Client: This site on GrlR, a Pseudomonas negative regulator of type III secretion, is mostly loops, with greasy side chains among aspartates, amides and exposed backbone. How does a minibinder cover the nonpolar parts while satisfying the polar ones?

The target is: MASGIFHVEFRASTGDYGDGLVVVKDGAVNGGDPHYLYQGEVPKASGDFESKFTVRKYRDGNVNVVGIDNYTLLAKGRVNYENGTIELRGAVENAPQLTIELRGRKIQPAV

The starting binder is: SLTPEEQLDNVIGQTGENVEESRREAEAARRANEAAGGTPESAEDLRNALRNLRRSKRPLAYLLRASIKRTTDEKLRRRWKRILRELLQ

Co-folded model of the target and the binder:
Amino acid sequence: MASGIFHVEFRASTGDYGDGLVVVKDGAVNGGDPHYLYQGEVPKASGDFESKFTVRKYRDGNVNVVGIDNYTLLAKGRVNYENGTIELRGAVENAPQLTIELRGRKIQPAV
Amino acid sequence: SLTPEEQLDNVIGQTGENVEESRREAEAARRANEAAGGTPESAEDLRNALRNLRRSKRPLAYLLRASIKRTTDEKLRRRWKRILRELLQ
């Protein structure tokens, strides 16, 4: 089943790290952490991808790993639904020196 | 439409606004801790605000250093060097 709830861990070129949850269903990615929403798209089948992901602050009180409240990540990655893994590397749109490496594992089926 | 360096300067500006907001939050937490007499709760809030301020500076410093190194616009380079110097004080 090309879906799941994934725990994602990521590290920025700044040296900081973070983590969050995303729901993947029907190629849609929606998730977040206690201060930020993540949205974007991945393939409906296992494989390599290029995609844009948006990150938007919804609650004050924290600074994310790239220090920007609202940004788009231009990412290349791979999703494997058979073993429940996602990985990607991306750069912040308009600031390509800011990069993120992310790995995720499926922790639960999505409904 | 903005040039790539104008877009980058806008991102630097946004990152800088986060540092400024974190600084204001740390100052507010310091005043609240003093007013409360240093309770465990108010002291923890202050520690968290100071941690956030420290963390807010890392991406700005990184972005400034990388941008200063790569730009060919001497006016922007001087501007970004000034911001970085003030940030690291």
């Amino acid at each position: 089943m090309a879906s799941g709830i994934f725990h994602v861990e990521f590290r920025a070129s700044t040296g900081d790290y973070g983590d969050g949850l995303v729901v993947v269903k029907d190629g849609a990615v929606n998730g977040g952490d206690p201060h930020y929403l993540y949205q974007g798209e991945v393939p409906k089948a296992s494989g390599d991808f290029e995609s844009k992901f948006t990150v938007r602050k919804y609650r004050d009180g924290n600074v994310n790993v790239v220090g920007i409240d609202n940004y788009t990540l231009l990412a290349k990655g791979r999703v494997n639904y058979e073993n429940g893994t996602i990985e990607l590397r991306g750069a912040v749109e308009n600031a390509p020196q800011l990069t993120i490496e992310l790995r995720g594992r499926k922790i639960q089926p999505a409904v | 439409s903005l040039t790539p360096e104008e877009q980058l300067d806008n991102v630097i500006g946004q990152t800088g606004e986060n540092v400024e907001e974190s600084r204001r939050e740390a100052e507010a937490a310091r005043r609240a801790n003093e007013a409360a007499g240093g309770t465990p709760e108010s002291a923890e809030d202050l520690r968290n605000a100071l941690r956030n301020l420290r963390r807010s500076k890392r991406p700005l410093a990184y972005l400034l250093r990388a941008s200063i190194k790569r730009t060919t616009d001497e006016k922007l380079r001087r501007r970004w060097k000034r911001i970085l110097r003030e940030l690291l004080q």

Consultant: The binder meets the site with two helices, and we can judge each mutant against the working design, meaning the best so far. All structures and outcomes here are model predictions, not experimental results.

Client: Binder L8, on helix 1, rests against target A95. What does L to S at position 8 do?

Consultant: It is predicted to weaken binding greatly, and no reliable bound arrangement emerges. Serine is probably too small and polar to replace leucine's nonpolar contact.

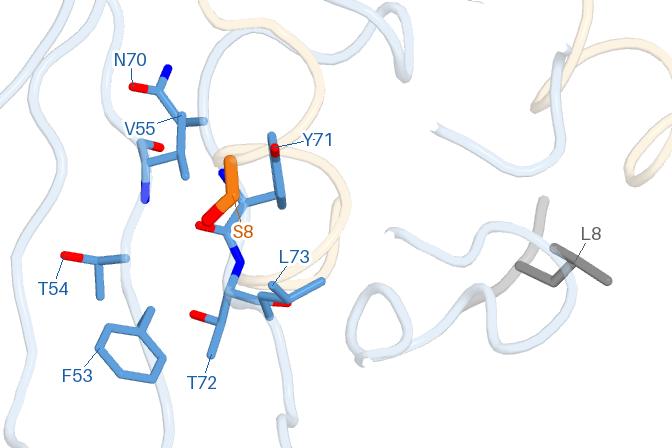
L to S at binder position 8, overlaid on the earlier pose, with the old side chain gray, the new one orange and target residues, including F53, N70 and Y71, blue. In every panel, a dashed line is a polar contact in that particular model; the text follows the consensus of the predictions, so the two can differ.

Client: And L to P at position 8, at that same contact?

Consultant: The predicted effect is strongly negative, again without a dependable complex. Proline removes leucine's reach and may also distort the helix.

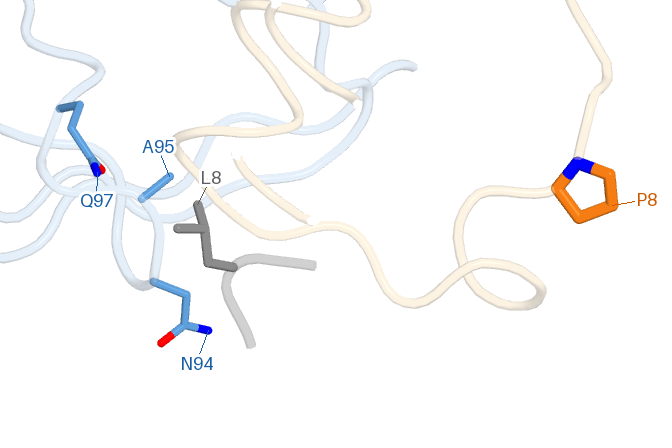
L to P at binder position 8, overlaid on the earlier pose, with target N94, A95 and Q97.

Client: Binder E5, early in helix 1, has no lasting target contact. What about E to P at position 5?

Consultant: This mutant outperforms the start in silico and becomes the working design. Proline makes no lasting contact either, so the interface doesn't explain the gain. It often suits a helix's first turn, which may apply here.

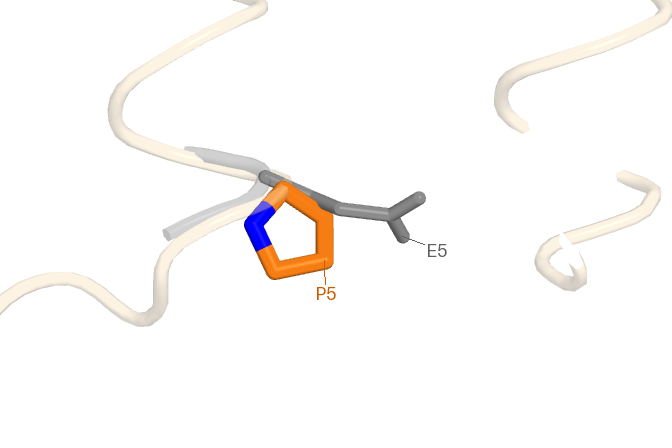
E to P at binder position 5, with no target residue close enough to draw.

Client: Binder V11 nestles against target I68, N94 and A95. How does V to K at position 11 fare?

Consultant: It is predicted to impair binding severely, leaving the binder's placement uncertain. The likely cost is pushing a long, charged side chain into a largely nonpolar patch.

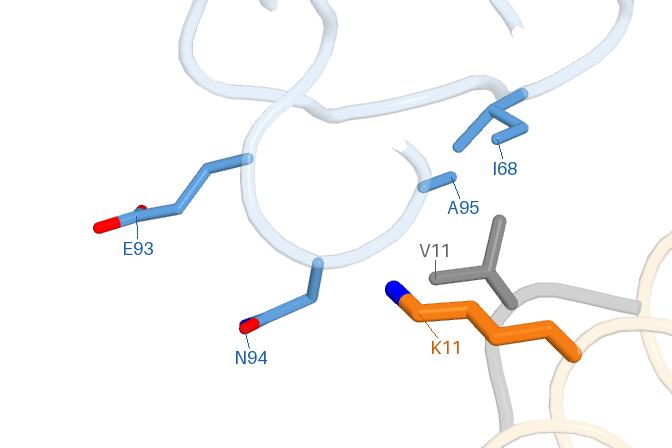
V to K at binder position 11, with target I68, E93, N94 and A95.

Client: Back at the leucine against target A95, what about L to R at position 8?

Consultant: It underperforms badly in silico, with no convincing docked structure. Serine, proline and arginine differ widely, so their shared problem is probably the loss of leucine's hydrophobic fit.

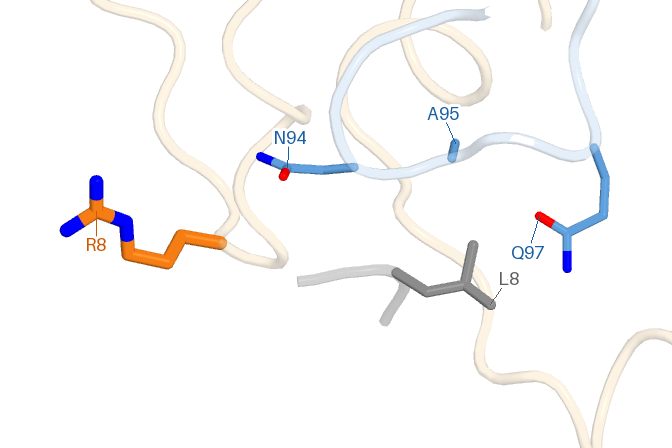
L to R at binder position 8, overlaid on the earlier pose, with target N94, A95 and Q97.

Client: On helix 2, binder R51 has no consistent partner on the target. What follows from R to S at position 51?

Consultant: Predicted binding is about the same, and the working design keeps arginine. Serine also lacks a partner. Nearby, binder R55 trades its salt bridge with target D16 for hydrogen bonds to target N62 and the V63 backbone, perhaps an even exchange.

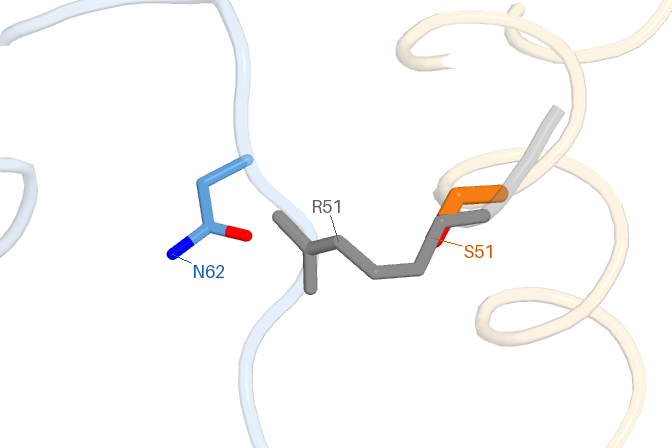
R to S at binder position 51, with target N62.

Client: Binder N18, on helix 1, hydrogen bonds to target D69 and the G67 backbone. What about N to H at position 18?

Consultant: The predicted effect is negative and large, and the complex is no longer well defined. Histidine can form hydrogen bonds, but its bulkier ring probably cannot reproduce the amide's geometry.

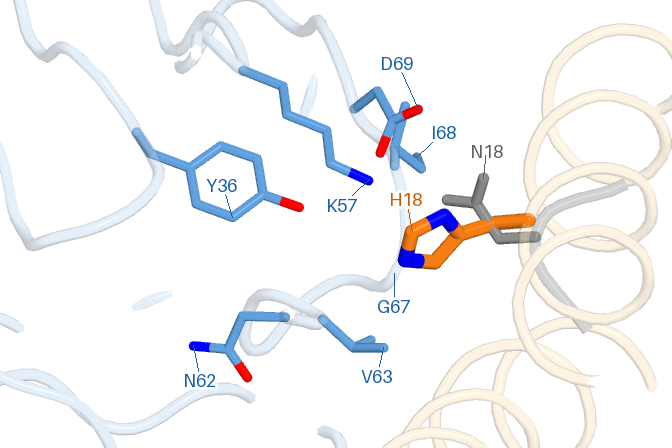
N to H at binder position 18, with target residues including G67, I68 and D69.

Client: Binder L63, on helix 2, lies against target Q97 and L98. What happens with L to Y at position 63?

Consultant: Binding is predicted to weaken sharply, with no trustworthy placement. This spot may lack room for a rigid ring tipped with a hydroxyl.

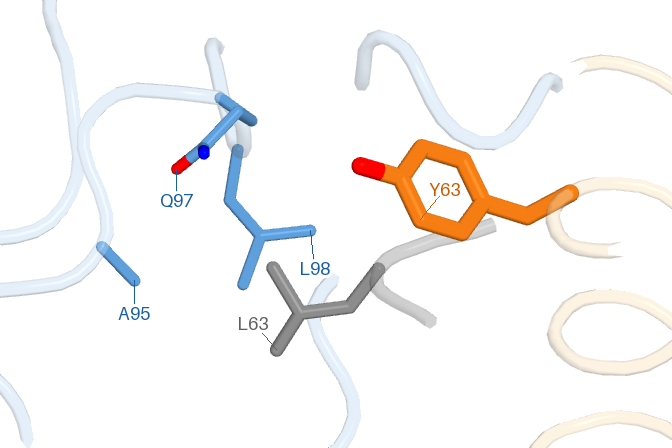
L to Y at binder position 63, overlaid on the earlier pose, with target A95, Q97 and L98.

Client: On helix 2, binder S56 touches target V63, while binder R70 grazes target Q97. What about S to M at position 56 with R to M at position 70?

Consultant: The pair underperforms in silico. Both methionines keep those contacts and binder L63 gains one with target A95, but binder N18 loses both hydrogen bonds. Extra bulk at 56 may shift the binder, though neither mutation is isolated.

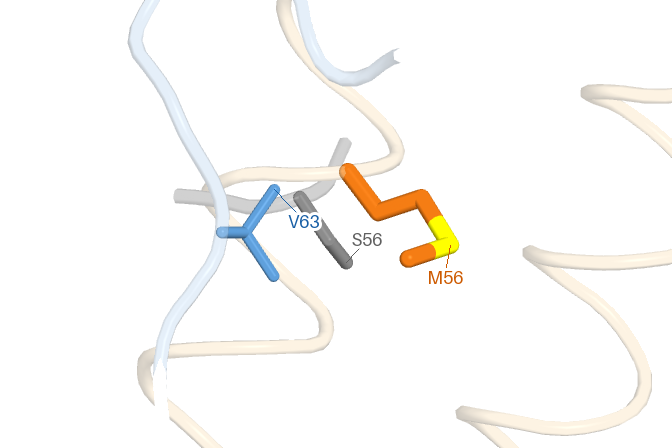
S to M at binder position 56, with target V63.

Client: Binder Q7 and L8 meet target N94 and A95, respectively. How about Q to Y at position 7 with L to E at position 8?

Consultant: Together they are predicted to impair binding greatly, and no credible complex forms. Given the other mutants at 8, losing leucine could be enough, so tyrosine's effect remains unknown.

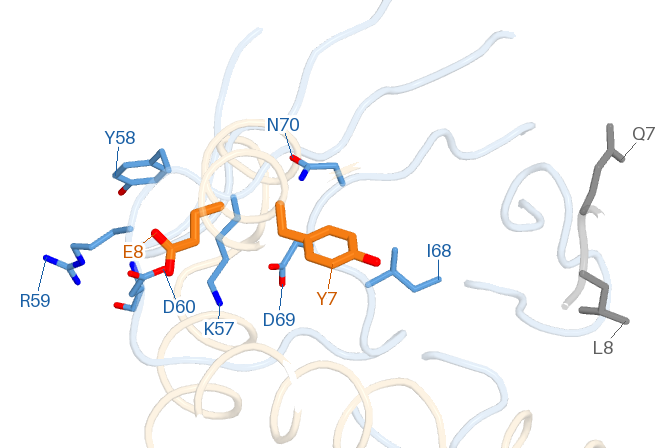
Q to Y at binder position 7 and L to E at position 8, overlaid on the earlier pose, with target residues including K57, D60 and I68.

Client: Returning to the residues by target V63 and Q97, what about S to A at position 56 with R to D at position 70?

Consultant: The predicted effect is positive, and both mutations join P5 in the working design. Alanine still touches target V63, and aspartate only brushes target Q97, so contacts offer little explanation. Alanine favors helices and suits a valine neighbor, but the credit belongs to the pair.

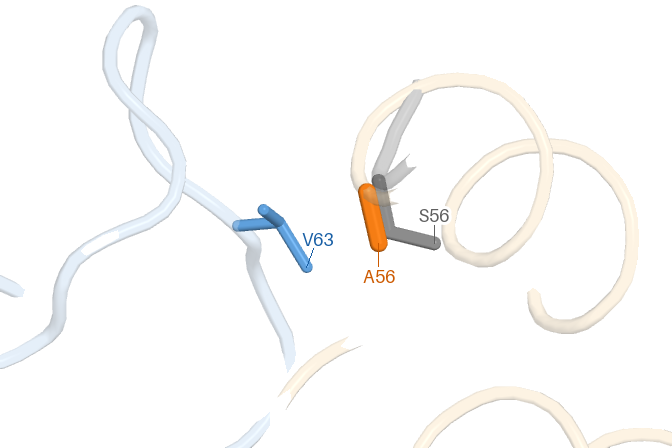
S to A at binder position 56, with target V63.

Client: Binder Y62, on helix 2, spans target S13, T14, Q97 and L98 and hydrogen bonds to the Q97 backbone. What does Y to K at position 62 do?

Consultant: It is predicted to weaken binding. Lysine reaches only target S13 and L98 and loses the hydrogen bond, while binder L8 and V11 lose touch with target A95. The broad ring seems to bridge two target loops and help seat the whole binder.

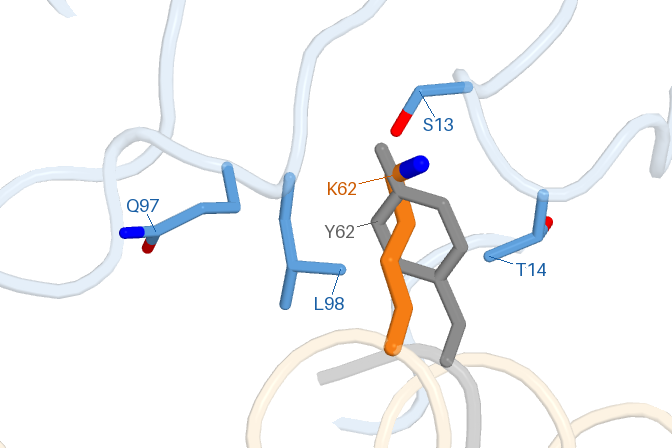
Y to K at binder position 62, with target S13, T14, Q97 and L98.

Client: Binder A56 touches target V63, and binder R58 lies against target T14 and D16, forming a salt bridge with the latter. What about A to L at position 56 with R to K at position 58?

Consultant: This mutant underperforms by a wide margin in silico. Lysine keeps the salt bridge and leucine adds target G67, but binder V11 loses target I68 and A95, and binder N18 loses its bond to the target backbone. Leucine may wedge helix 1 away, although lysine could contribute.

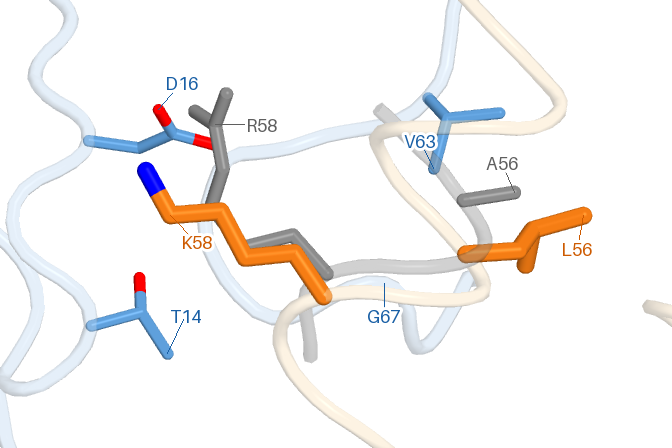
A to L at binder position 56 and R to K at position 58, with target T14, D16, V63 and G67.

Client: Binder P59, within helix 2, sits against target V66 and G67. And P to A at position 59?

Consultant: That is predicted to improve binding, so the working design takes it on. Alanine only skims target T14, V66 and G67, but binder N52 gains contact with target N62, binder R55 with target V63, and binder Y62 hydrogen bonds to target S13. Removing a mid-helix proline plausibly lets its neighbors settle.

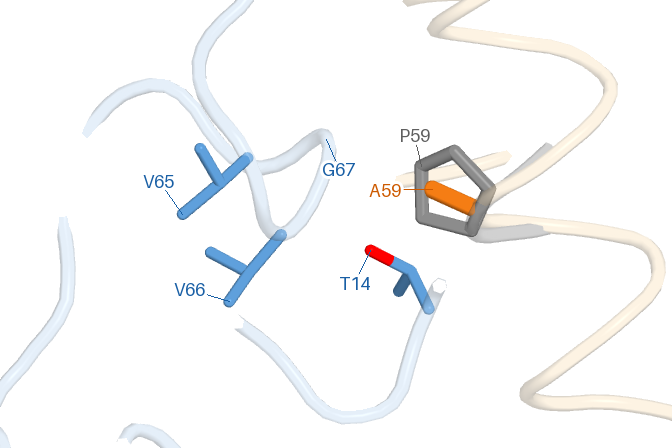
P to A at binder position 59, with target T14, V65, V66 and G67.

Client: Binder R55 now forms a salt bridge with target D16 and hydrogen bonds to the target backbone at Y17 and V63. Binder L63 touches target L98. What about R to G at position 55 with L to M at position 63?

Consultant: A large negative effect is predicted, with no reliable docking. Glycine removes arginine's polar network and may loosen the helix, but methionine's share cannot be separated.

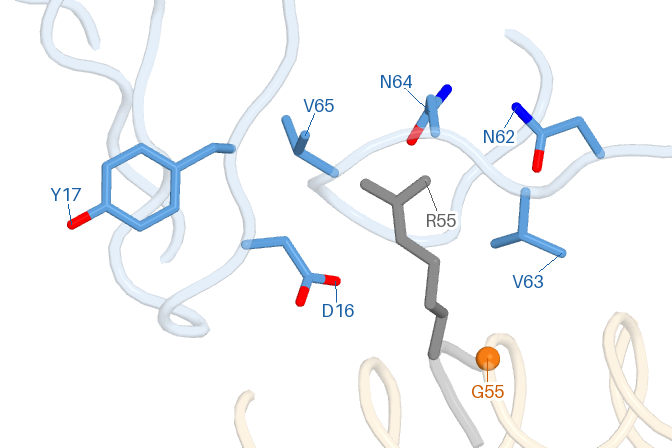
R to G at binder position 55, with target residues including D16, Y17 and V63.

Client: Binder S22, on helix 1, just brushes target V63. What if S to N at position 22 accompanies R to E at position 55, replacing that same partner of target D16?

Consultant: The pair is predicted to weaken binding drastically, and the bound structure is uncertain. Glutamate probably repels target D16 and cannot donate arginine's hydrogen bonds. Asparagine's own effect is unresolved.

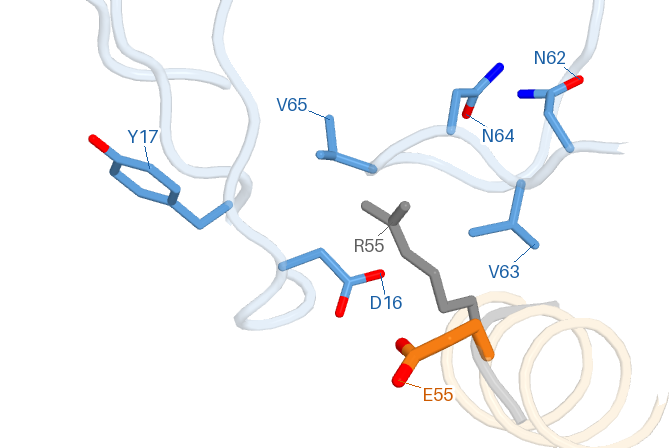
R to E at binder position 55, with target residues including D16, Y17 and V63.

Client: Binder R58 pairs with target D16, and binder A66, further along helix 2, touches target Q97. How does R to K at position 58 fare with A to L at position 66?

Consultant: It underperforms the working design in silico. Lysine keeps the salt bridge and adds target G15, and leucine still meets target Q97, but binder D70 loses a hydrogen bond it has with that glutamine in the working design. Leucine may crowd it, or lysine may be an imperfect substitute.

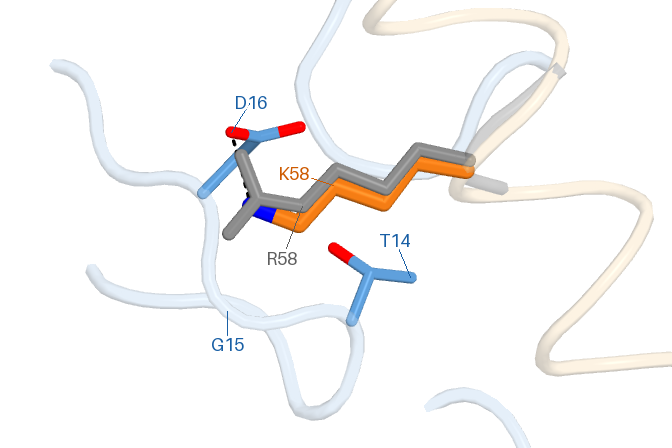
R to K at binder position 58, with target T14, G15 and D16.

Client: What about L to S at position 63, where the binder's leucine leans on target L98?

Consultant: The mutation is predicted to impair binding greatly. Serine hardly reaches target Q97 and L98, and binder S67 replaces binder D70 in hydrogen bonding to Q97. Taken with tyrosine, this suggests a need for a medium-sized nonpolar side chain.

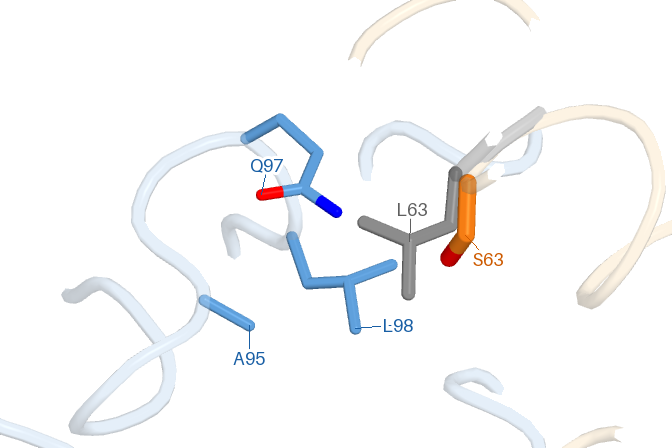
L to S at binder position 63, with target A95, Q97 and L98.

Client: Binder A59 lightly touches target T14, V66 and G67. What does A to K at position 59 do?

Consultant: The predicted effect is roughly neutral, so alanine stays. Lysine lies along the target loop from N64 to G67 and forms a salt bridge with target D16. However, binder R58 loses its own bridge and binder N18 its bond to target D69, so gains and losses may cancel.

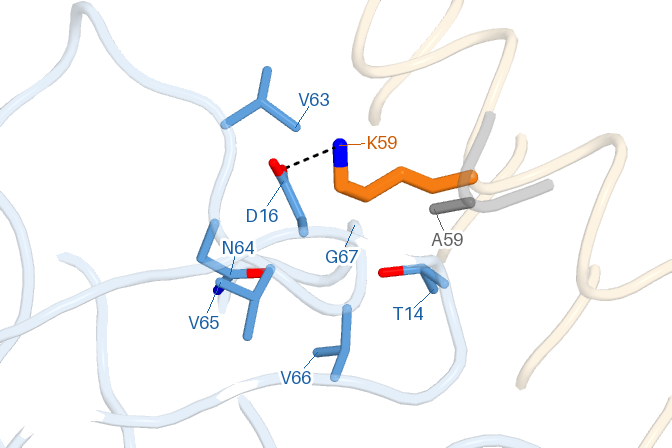
A to K at binder position 59, with target T14, D16 and V63 through G67.

Client: Which design comes out best overall?

Consultant: The one carrying E to P at position 5, S to A at position 56, P to A at position 59 and R to D at position 70. It far outperforms the start in silico, and its interface is predicted with confidence.

Its sequence is: SLTPPEQLDNVIGQTGENVEESRREAEAARRANEAAGGTPESAEDLRNALRNLRRAKRALAYLLRASIKDTTDEKLRRRWKRILRELLQ

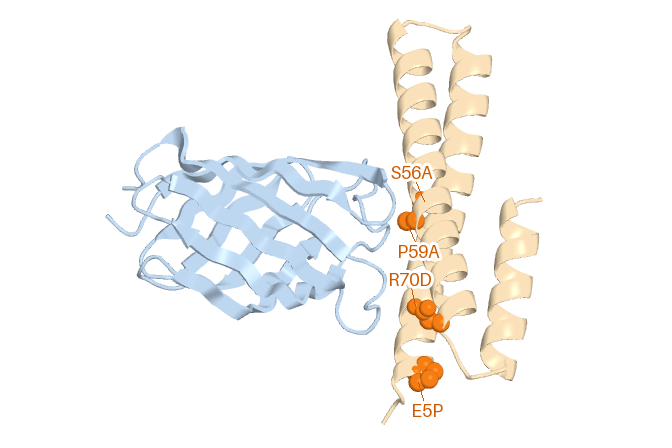
The whole final complex, with the target pale blue, the binder pale orange and side chains that differ from the start as orange spheres.

Client: So what does this target want from a binder?

Consultant: The predictions favor fitted aliphatic side chains, binder L8, V11 and L63, over the target's I68, A95 and L98, with binder Y62's ring bridging the target loops bearing S13 and Q97. On the polar side, they favor binder N18's amide against target G67 and D69, and arginines at binder positions 55 and 58 by target D16, though the arginine evidence comes only from paired mutations.

They also favor a small residue at binder position 56, again judging from pairs, and proline at 5 but alanine over proline at 59. They disfavor giving up leucine at 8 or 63, placing lysine at 11 or 62, and adding bulk to helix 2 that costs helix 1 its contacts.